A minibinder against sialate O-acetylesterase

Target, sialate O-acetylesterase: MPTMLPTLAAVGLALAATTPSTTPPPSKPTFKVFLLAGQSNMEGQAVVALDHPEHYNGGRGNLVNTMKDPKLATRMSHLRDSKRDSKRDSKGDADGDWTVRDDAFCWYRTDRGELKAGPLSIGFAGYPGREHFGPELQIGHLLADAFAEPVLLIKTAWGGKNLHVDFRPPSAGGTVGPYYTRMLEEYAEGVRDARRRFPALRSLQPELAGFIWFQGWNDMYVDGGIDAYPDNLVHLAADLREHFDDPDLPIVVGETGNAGNDRFRAQQRLGTERIPAPSAFVPTRSFLRDPDASPNQGHGHHWFGNAESYFLIGDGLGKATVRLIDPTTNKRDPETSNRN

Starting binder: MTKKDLKELQRILYQALDAVMNSEDGEEVIEEFREFIKRHPDPDFNIILYILERLLNMVQKGEIEKEPEDFFILYNDAYHKAEKVLKEIKKRLE

This is the structural model for those sequences.
């Protein structure tokens, strides 16, 4: 006997026949996917804990020592799980108490074929093991904090690969780059595999939410690579937007070409400015640190392996990505979202 | 050696350093360096080649995970030596 009478006005009952039965079903819940692509700097060159006095400058500028600096510790504190009681050796054990997120995941097959797939933490650089990290670390933390949905980072980052040939987009003409093709194949594989692999994603629908490009050094060494870079970037962005059937796919380009090639930087900025909105160019020159304060003193094109540099690069790339998507959609505390 | 040869050497060395660490094609890239050495013999190039070959062998045998510090020390040694010879050749050509 359904004798429960609503306390609501009769107006609500009069509208029920015209509203609930015609309301489309809610969209299936989603997770956000970000495609991180590029070469060795997107693979990740920042040193976590290596501290050999001769070959790693005594650990100056590695992540472990950078996080001991009071000026940086607060900004970087989310990278370590401070509630974990670690009795590990202070010699720079890369297996320390690094934060493992339960709302962000990385999927990355290295050029040598190693599959790195798991919750976001240290361990997703192109190098074997956990002694290096890349921009993905801070990018993933920012994206996970900004959005209520789970986040999947798919890395298609392979050292020594140029845009002009290796990543050559179809609309640029000539032979399609094998690493352009591999990037799209591994995106599709990575989404499917991550859904099978990670319970948090299994019942959710993937939504590609951004493309983050951090590449360019090798284009300085291929004939015509610098001059063609703006056109190649525009073709890359257009071909990706066509492939994913999303003319509004956010495109973020990180500045490379440190170690003294201002002409290349200008070409990279020019190409990015020619990509239709939503797109952003992220300057990185100010993220370079003194080689004497860095682990890899001879590696200028890799920001000397400096952990602060790669944190700032990831921070810049991640913030630009959030701004392009929707600055009002976020999980962030208002106090932690002030100026950058 | 010419400035064109220096640009070629620079490309080869950085590609070999990247490939030995990050690519299953490391043997092919190291072979390109061997061919450069045949055209431009130099004891310092042979030292770098030896280290690159040793690094590739360690990757192929899966030895990095067992002794990661030793591997990365050797890698940076190769990198430092490569930077040194490139700088020295550039100075001679100026």
């Amino acid at each position: 006997m359904p004798t429960m009478l609503p306390t609501l006005a009769a107006v609500g009952l009069a509208l029920a026949a015209t509203t609930p039965s015609t309301t489309p079903p809610p969209s299936k819940p989603t997770f956000k996917v970000f495609l991180l692509a590029g070469q060795s700097n997107m693979e990740g060159q920042a040193v976590v804990a290596l501290d050999h006095p001769e070959h790693y400058n005594g650990g100056r500028g590695n992540l472990v020592n950078t996080m001991k600096d009071p000026k940086l510790a607060t900004r970087m504190s989310h990278l370590r799980d401070s509630k974990r009681d670690s009795k590990r050796d202070s010699k720079g054990d890369a297996d320390g108490d690094w934060t493992v997120r339960d709302d962000a995941f990385c999927w990355y097959r290295t050029d040598r074929g190693e599959l790195k797939a798991g919750p976001l933490s240290i361990g997703f650089a192109g190098y074997p093991g956990r002694e290096h990290f890349g921009p993905e670390l801070q990018i993933g933390h920012l994206l996970a904090d900004a959005f209520a949905e789970p986040v999947l980072l798919i890395k298609t980052a392979w050292g020594g690969k140029n845009l002009h040939v290796d990543f050559r987009p179809p609309s640029a003409g000539g032979t399609v780059g094998p690493y352009y093709t591999r990037m799209l194949e591994e995106y599709a594989e990575g989404v499917r595999d991550a859904r099978r692999r990670f319970p948090a994603l299994r019942s959710l629908q993937p939504e590609l939410a951004g493309f983050i490009w951090f590449q360019g050094w090798n284009d300085m060494y291929v004939d015509g690579g610098i001059d063609a870079y703006p056109d190649n970037l525009v073709h890359l962005a257009a071909d990706l937007r066509e492939h994913f059937d999303d003319p509004d796919l956010p495109i973020v380009v990180g500045e490379t070409g440190n170690a003294g090639n201002d002409r290349f930087r200008a070409q990279q900025r020019l190409g990015t400015e020619r990509i239709p909105a939503p797109s952003a160019f992220v300057p990185t020159r100010s993220f370079l640190r003194d080689p004497d304060a860095s682990p890899n003193q001879g590696h200028g094109h890799h920001w000397f392996g400096n952990a602060e540099s790669y944190f700032l690069i990831g921070d810049g790339l991640g913030k630009a990505t959030v701004r392009l998507i929707d600055p009002t959609t976020n999980k962030r505390d208002p106090e932690t979202s002030n100026r950058n | 050696m010419t400035k064109k040869d220096l640009k070629e050497l620079q490309r080869i060395l950085y590609q070999a350093l990247d490939a030995v660490m990050n690519s299953e094609d490391g043997e092919e890239v190291i072979e390109e360096f061997r061919e450069f050495i045949k055209r431009h013999p130099d004891p310092d190039f042979n030292i770098i080649l030896y280290i690159l070959e040793r690094l590739l062998n360690m990757v192929q045998k899966g030895e990095i995970e067992k002794e990661p510090e030793d591997f990365f020390i050797l890698y940076n040694d190769a990198y430092h030596k490569a930077e040194k010879v490139l700088k020295e050749i550039k100075k001679r050509l100026e």

All structures and effects on binding described here were predicted by a model, and none was measured in a laboratory.

1. Ala19Val, in binder helix 1, far outperformed the starting design in silico and became the reference. Alanine had made no steady contact, whereas valine grazed target Gly159, Gly160 and Lys161. Binder Gln15 gained a hydrogen bond to the target's Gly160 backbone, so the branched side chain may have helped seat the helix, although some contacts elsewhere were lost.

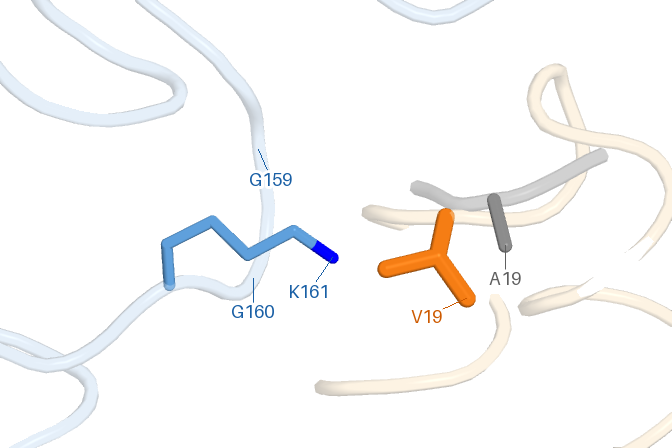
Ala19Val, with the old side chain in gray, the new one in orange, and target Gly159, Gly160 and Lys161 in blue. These views use one predicted model apiece and draw its polar contacts as dashes; the discussion ignores those that don't recur across predictions.

2. Ile64Pro, in a loop, and His80Asn, in helix 4, together ranked lower than the reference and were dropped. Proline kept isoleucine's contact with target Pro128 but lost Arg112. Asparagine gave up histidine's packing against target His55 and only brushed Gly298 and His299.

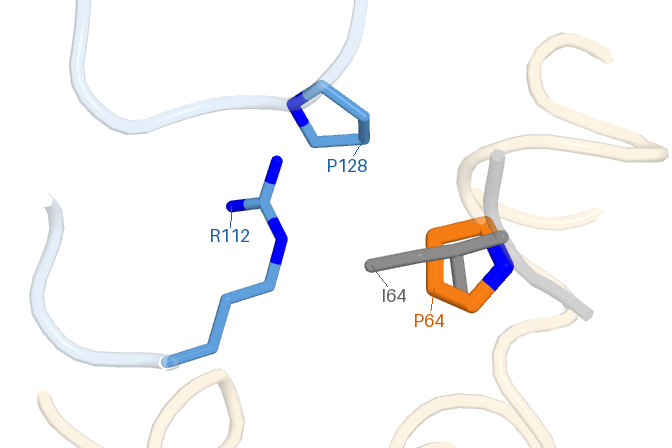
Ile64Pro beside target Arg112 and Pro128.

3. Tyr14Ile in helix 1 and Tyr79Gln in helix 4 brought a large predicted loss, leaving the reference unchanged. Isoleucine still reached target Tyr221, but not Trp217 or His301. Glutamine hydrogen-bonded to target His299 and His302 but also lost His301. Removing aromatic rings from this ring-rich surface plausibly hurt, though neither edit was tested alone.

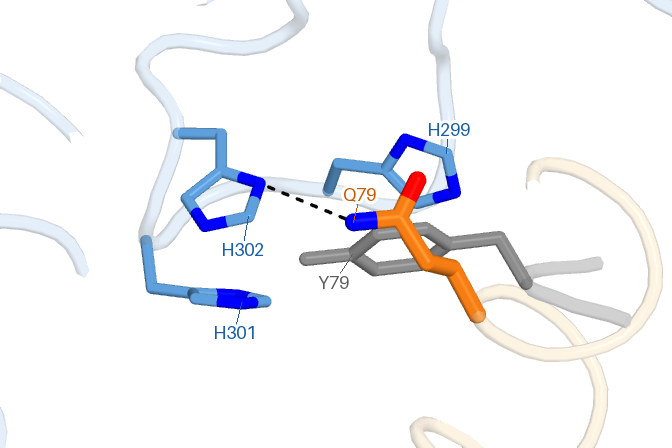
Tyr79Gln with target His299, His301 and His302.

4. The mutant combining the loop edit Glu65Asp with Tyr79His and His80Asn ranked higher and became the reference. Aspartate preserved the salt bridge to target Arg112. Binder His79 lay against target His299 and His302 without tyrosine's hydrogen bonds, and Asn80 again left target His55. These contacts did not explain the gain.

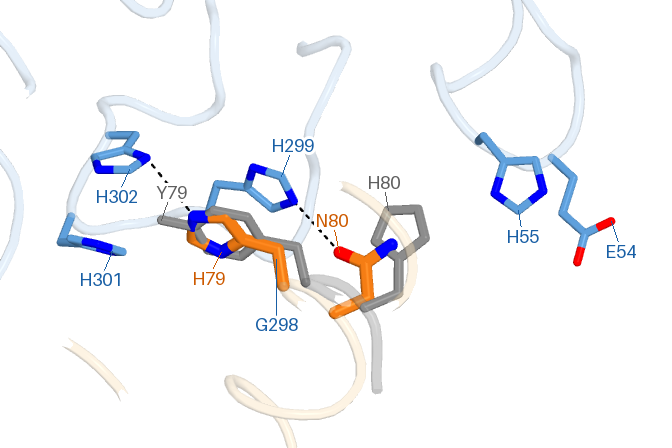
Tyr79His and His80Asn near target His55, Gly298, His299, His301 and His302.

5. Gln10Asn, Asp25Thr and Asn76Met, in helices 1, 2 and 4, greatly underperformed in silico and were discarded. The mutant could not be placed reliably on the target. In the reference, Gln10 had touched target Tyr221, Asp25 had formed a salt bridge with target Lys161, and Asn76 had hydrogen-bonded to the target's His55 backbone. Threonine lacks the charge and methionine the amide for those polar interactions, a possible cause.

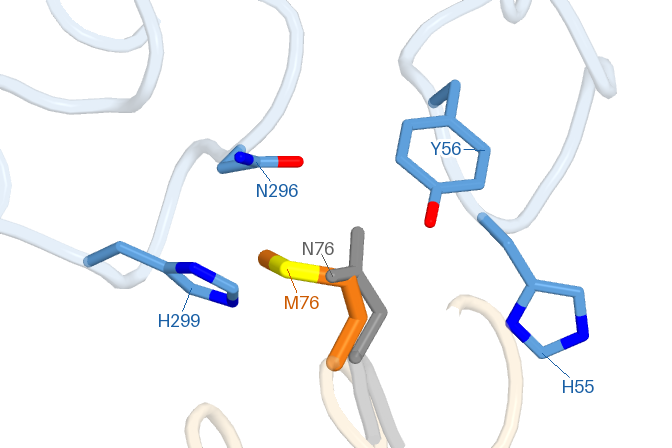
Asn76Met laid onto the reference pose, with target His55, Tyr56, Asn296 and His299.

6. Arg11Phe in helix 1, with Pro68Leu and His79Thr in helix 4, was expected to reduce affinity sharply, so the reference stood. Phenylalanine and leucine made firmer contact with target Tyr221 and Pro128, respectively. Threonine kept target His299 but lost His302, and binder Asn22 lost its hydrogen bonds to target Asp111. The added hydrophobic contact apparently did not compensate.

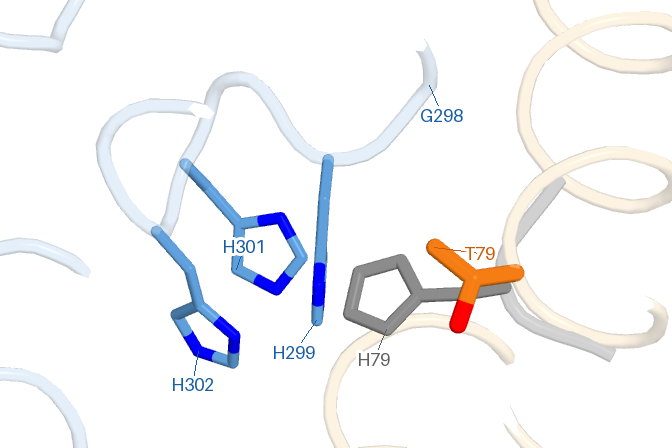
His79Thr among target Gly298, His299, His301 and His302.

7. Lys61Ser in helix 3 and His79Gly gave a predicted gain, and both were carried forward. Neither residue at position 61 made steady contact. Glycine gave up histidine's packing and only skimmed target Gly298 and His299, while binder Tyr75 settled against that same His299. Removing a side chain may have let helix 4 fit differently, but the two edits were not separated.

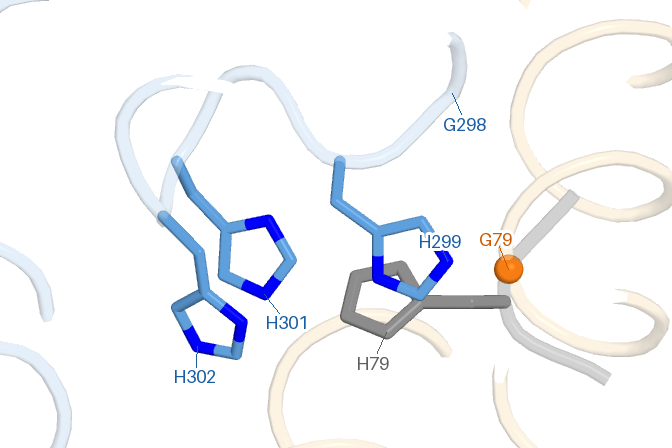
His79Gly facing target Gly298, His299, His301 and His302.

8. Tyr75Phe, alone in helix 4, ranked far lower and was not kept. The ring now touched target Tyr127 and His302 as well as His299, but helix 1 changed partners. Binder Gln15 lost hydrogen bonds to target Gly160 and Asn218, and binder Asp18 exchanged target His301 for Gln39 and Ser40. The tyrosine hydroxyl had made no hydrogen bond to the target in the reference, so its contribution may have been indirect.

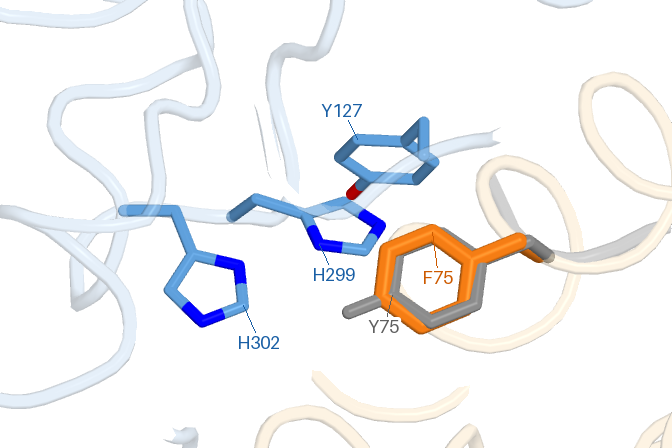
Tyr75Phe with target Tyr127, His299 and His302.

9. A large predicted loss followed Tyr14Arg and Asp18Glu, both in helix 1, and neither was retained. No dependable model of the complex emerged. Binder Tyr14 had rested against target Trp217 and His301, while Asp18 had hydrogen-bonded to target His301 and His302. A flexible, charged arginine was probably a poor substitute for the ring, though the longer acid could have contributed.

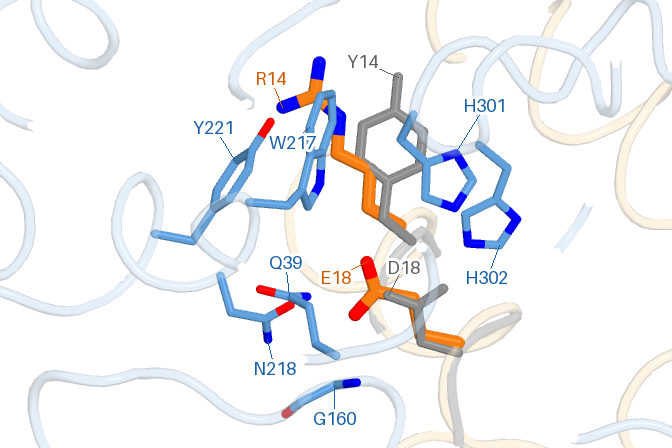
Tyr14Arg and Asp18Glu laid onto the reference pose, near target Trp217, His301 and His302.

10. Val19Ala with Asn76Asp ranked about level with the reference, which stayed. Alanine lost valine's light contacts. Aspartate kept the hydrogen bond to target Asn296 and bonded to the backbone of target Tyr56 instead of His55. Given valine's earlier benefit, either aspartate offset its removal or valine mattered less in this background.

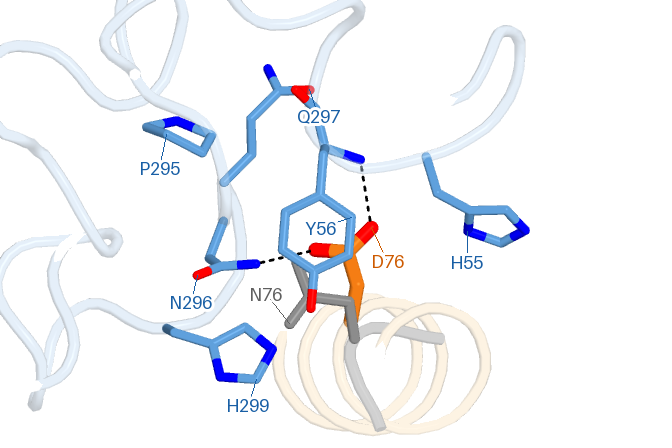
Asn76Asp amid target His55, Tyr56, Asn296 and His299.

11. Asp18Glu, Asp65Glu and the helix 4 edit Ile73Phe left predicted affinity essentially unchanged and were not adopted. Binder Glu18 kept a hydrogen bond to target His302, lost His301, and reached Gln39, Ser40 and the Gly160 backbone. Glu65 maintained the salt bridge to target Arg112, and Phe73 added target Tyr56 to its contacts with His52 and His55. Tolerance of Glu18 here pointed toward Tyr14Arg as the greater problem in mutant 9.

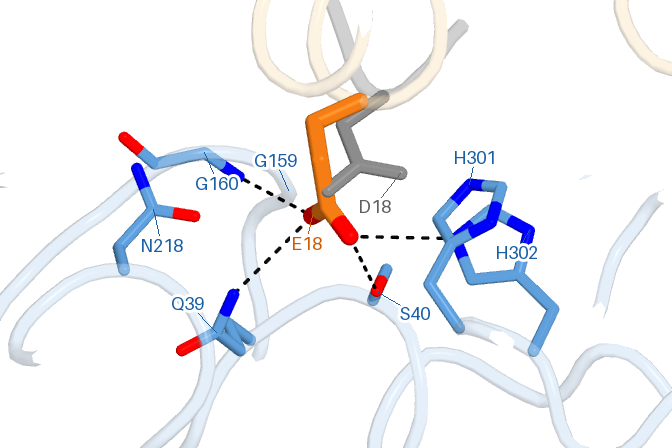
Asp18Glu with target Gln39, Ser40, Gly160, His301 and His302.

12. Tyr14Trp and Gly79Leu underperformed by a wide margin in silico and were set aside. Tryptophan retained target Trp217 and His301 and added His299, while leucine lay more firmly than glycine against target Gly298 and His299. Binder Asn76, however, lost its backbone hydrogen bond to target His299. Two bulkier side chains may have crowded this target loop.

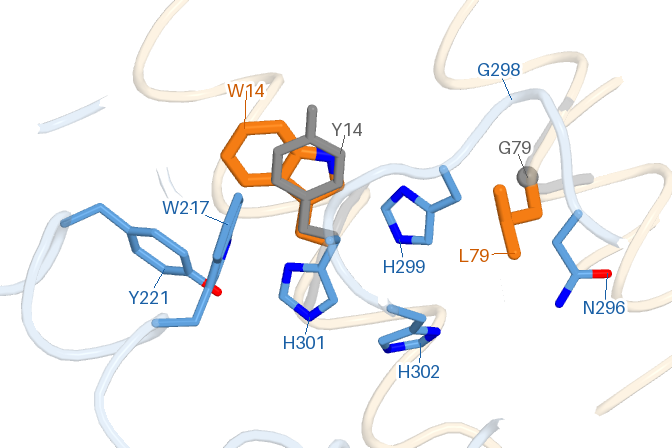
Tyr14Trp and Gly79Leu beside target Trp217, Gly298, His299 and His301.

13. Gln10Lys, Asp65Glu and the helix 4 edit Glu83Tyr made no appreciable difference to the ranking, so the reference held. Lysine, like glutamine, made only glancing contact with target Tyr221, and also grazed Trp217. The salt bridge to target Arg112 persisted, and tyrosine met target Gly298 as glutamate had. These positions appeared permissive.

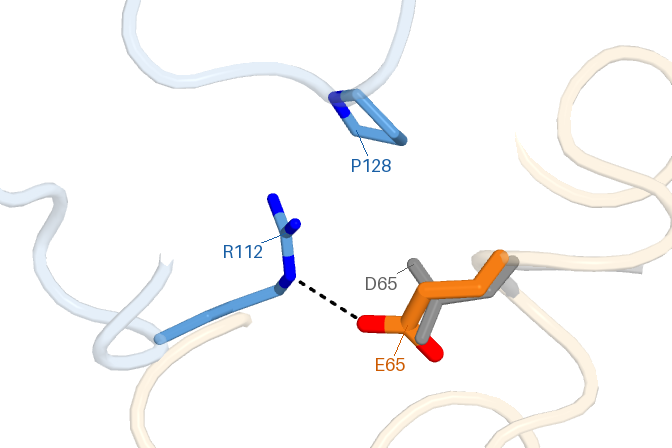
Asp65Glu near target Arg112 and Pro128.

14. Tyr75Ala and Asp77Leu, both in helix 4, were expected to reduce affinity greatly and were rejected. The mutant's placement was too uncertain to assign contacts. Previously, Tyr75 had leaned on target His299 and Asp77 on target His55. Losing the tyrosine was a plausible cause, given mutant 8, but a cost from leucine could not be excluded.

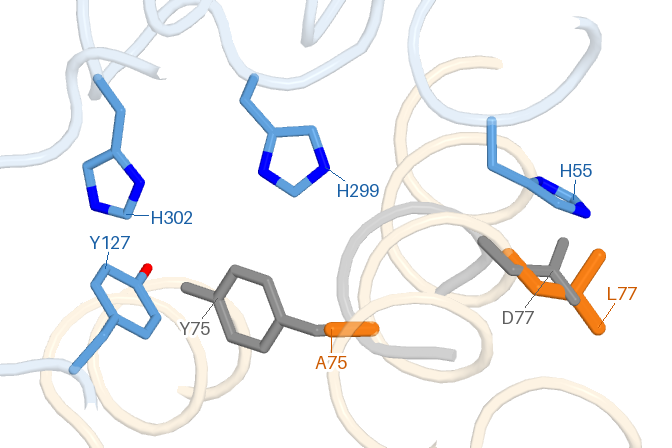
Tyr75Ala and Asp77Leu laid onto the reference pose, with target His55, Tyr127, His299 and His302.

The best design overall was mutant 7, which ranked far above the start and differed from it by Ala19Val, Lys61Ser, Glu65Asp, Tyr79Gly and His80Asn.

Final binder: MTKKDLKELQRILYQALDVVMNSEDGEEVIEEFREFIKRHPDPDFNIILYILERLLNMVQSGEIDKEPEDFFILYNDAGNKAEKVLKEIKKRLE

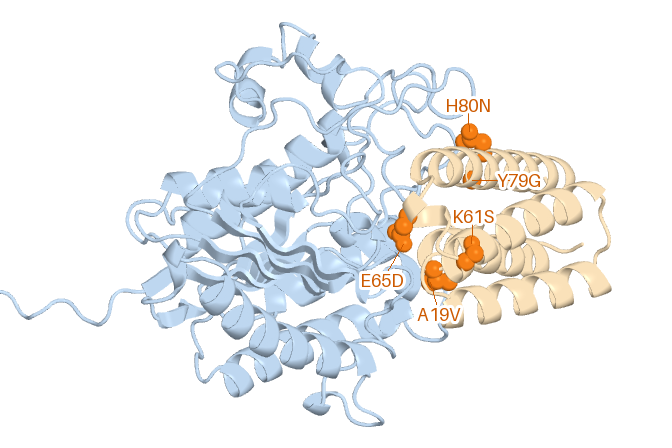
The final complex, with the target in pale blue, the binder in pale orange, and side chains that differ from the start as orange spheres.

The predictions favored a binder that engaged this target mainly through helices 1 and 4. On helix 1, that meant Tyr14 against target Trp217 and His301, a hydrogen-bonding Gln15, and an acid at position 18. Valine at 19 was the only edit to bring a predicted gain on its own, although its later removal alongside Asn76Asp was neutral.

On helix 4, the favored design set the aromatic Phe72, which was never varied, among target Leu50, Tyr56, Tyr127 and their neighbors. The predictions preferred tyrosine at 75 and accepted a short hydrogen-bonding side chain, asparagine or aspartate, at 76. Glycine at 79 accompanied the best result, but smaller was not consistently better, since mutants carrying glutamine or threonine there ranked far below references with larger rings. In the binder loop, either acid at 65 paired with target Arg112.

The predictions argued against replacing Tyr75, even with phenylalanine. With less certainty, because other edits came along, they also disfavored replacing Tyr14 or placing methionine at 76 or leucine at 79. Extra packing was no assurance of a higher rank, particularly when existing hydrogen bonds were lost.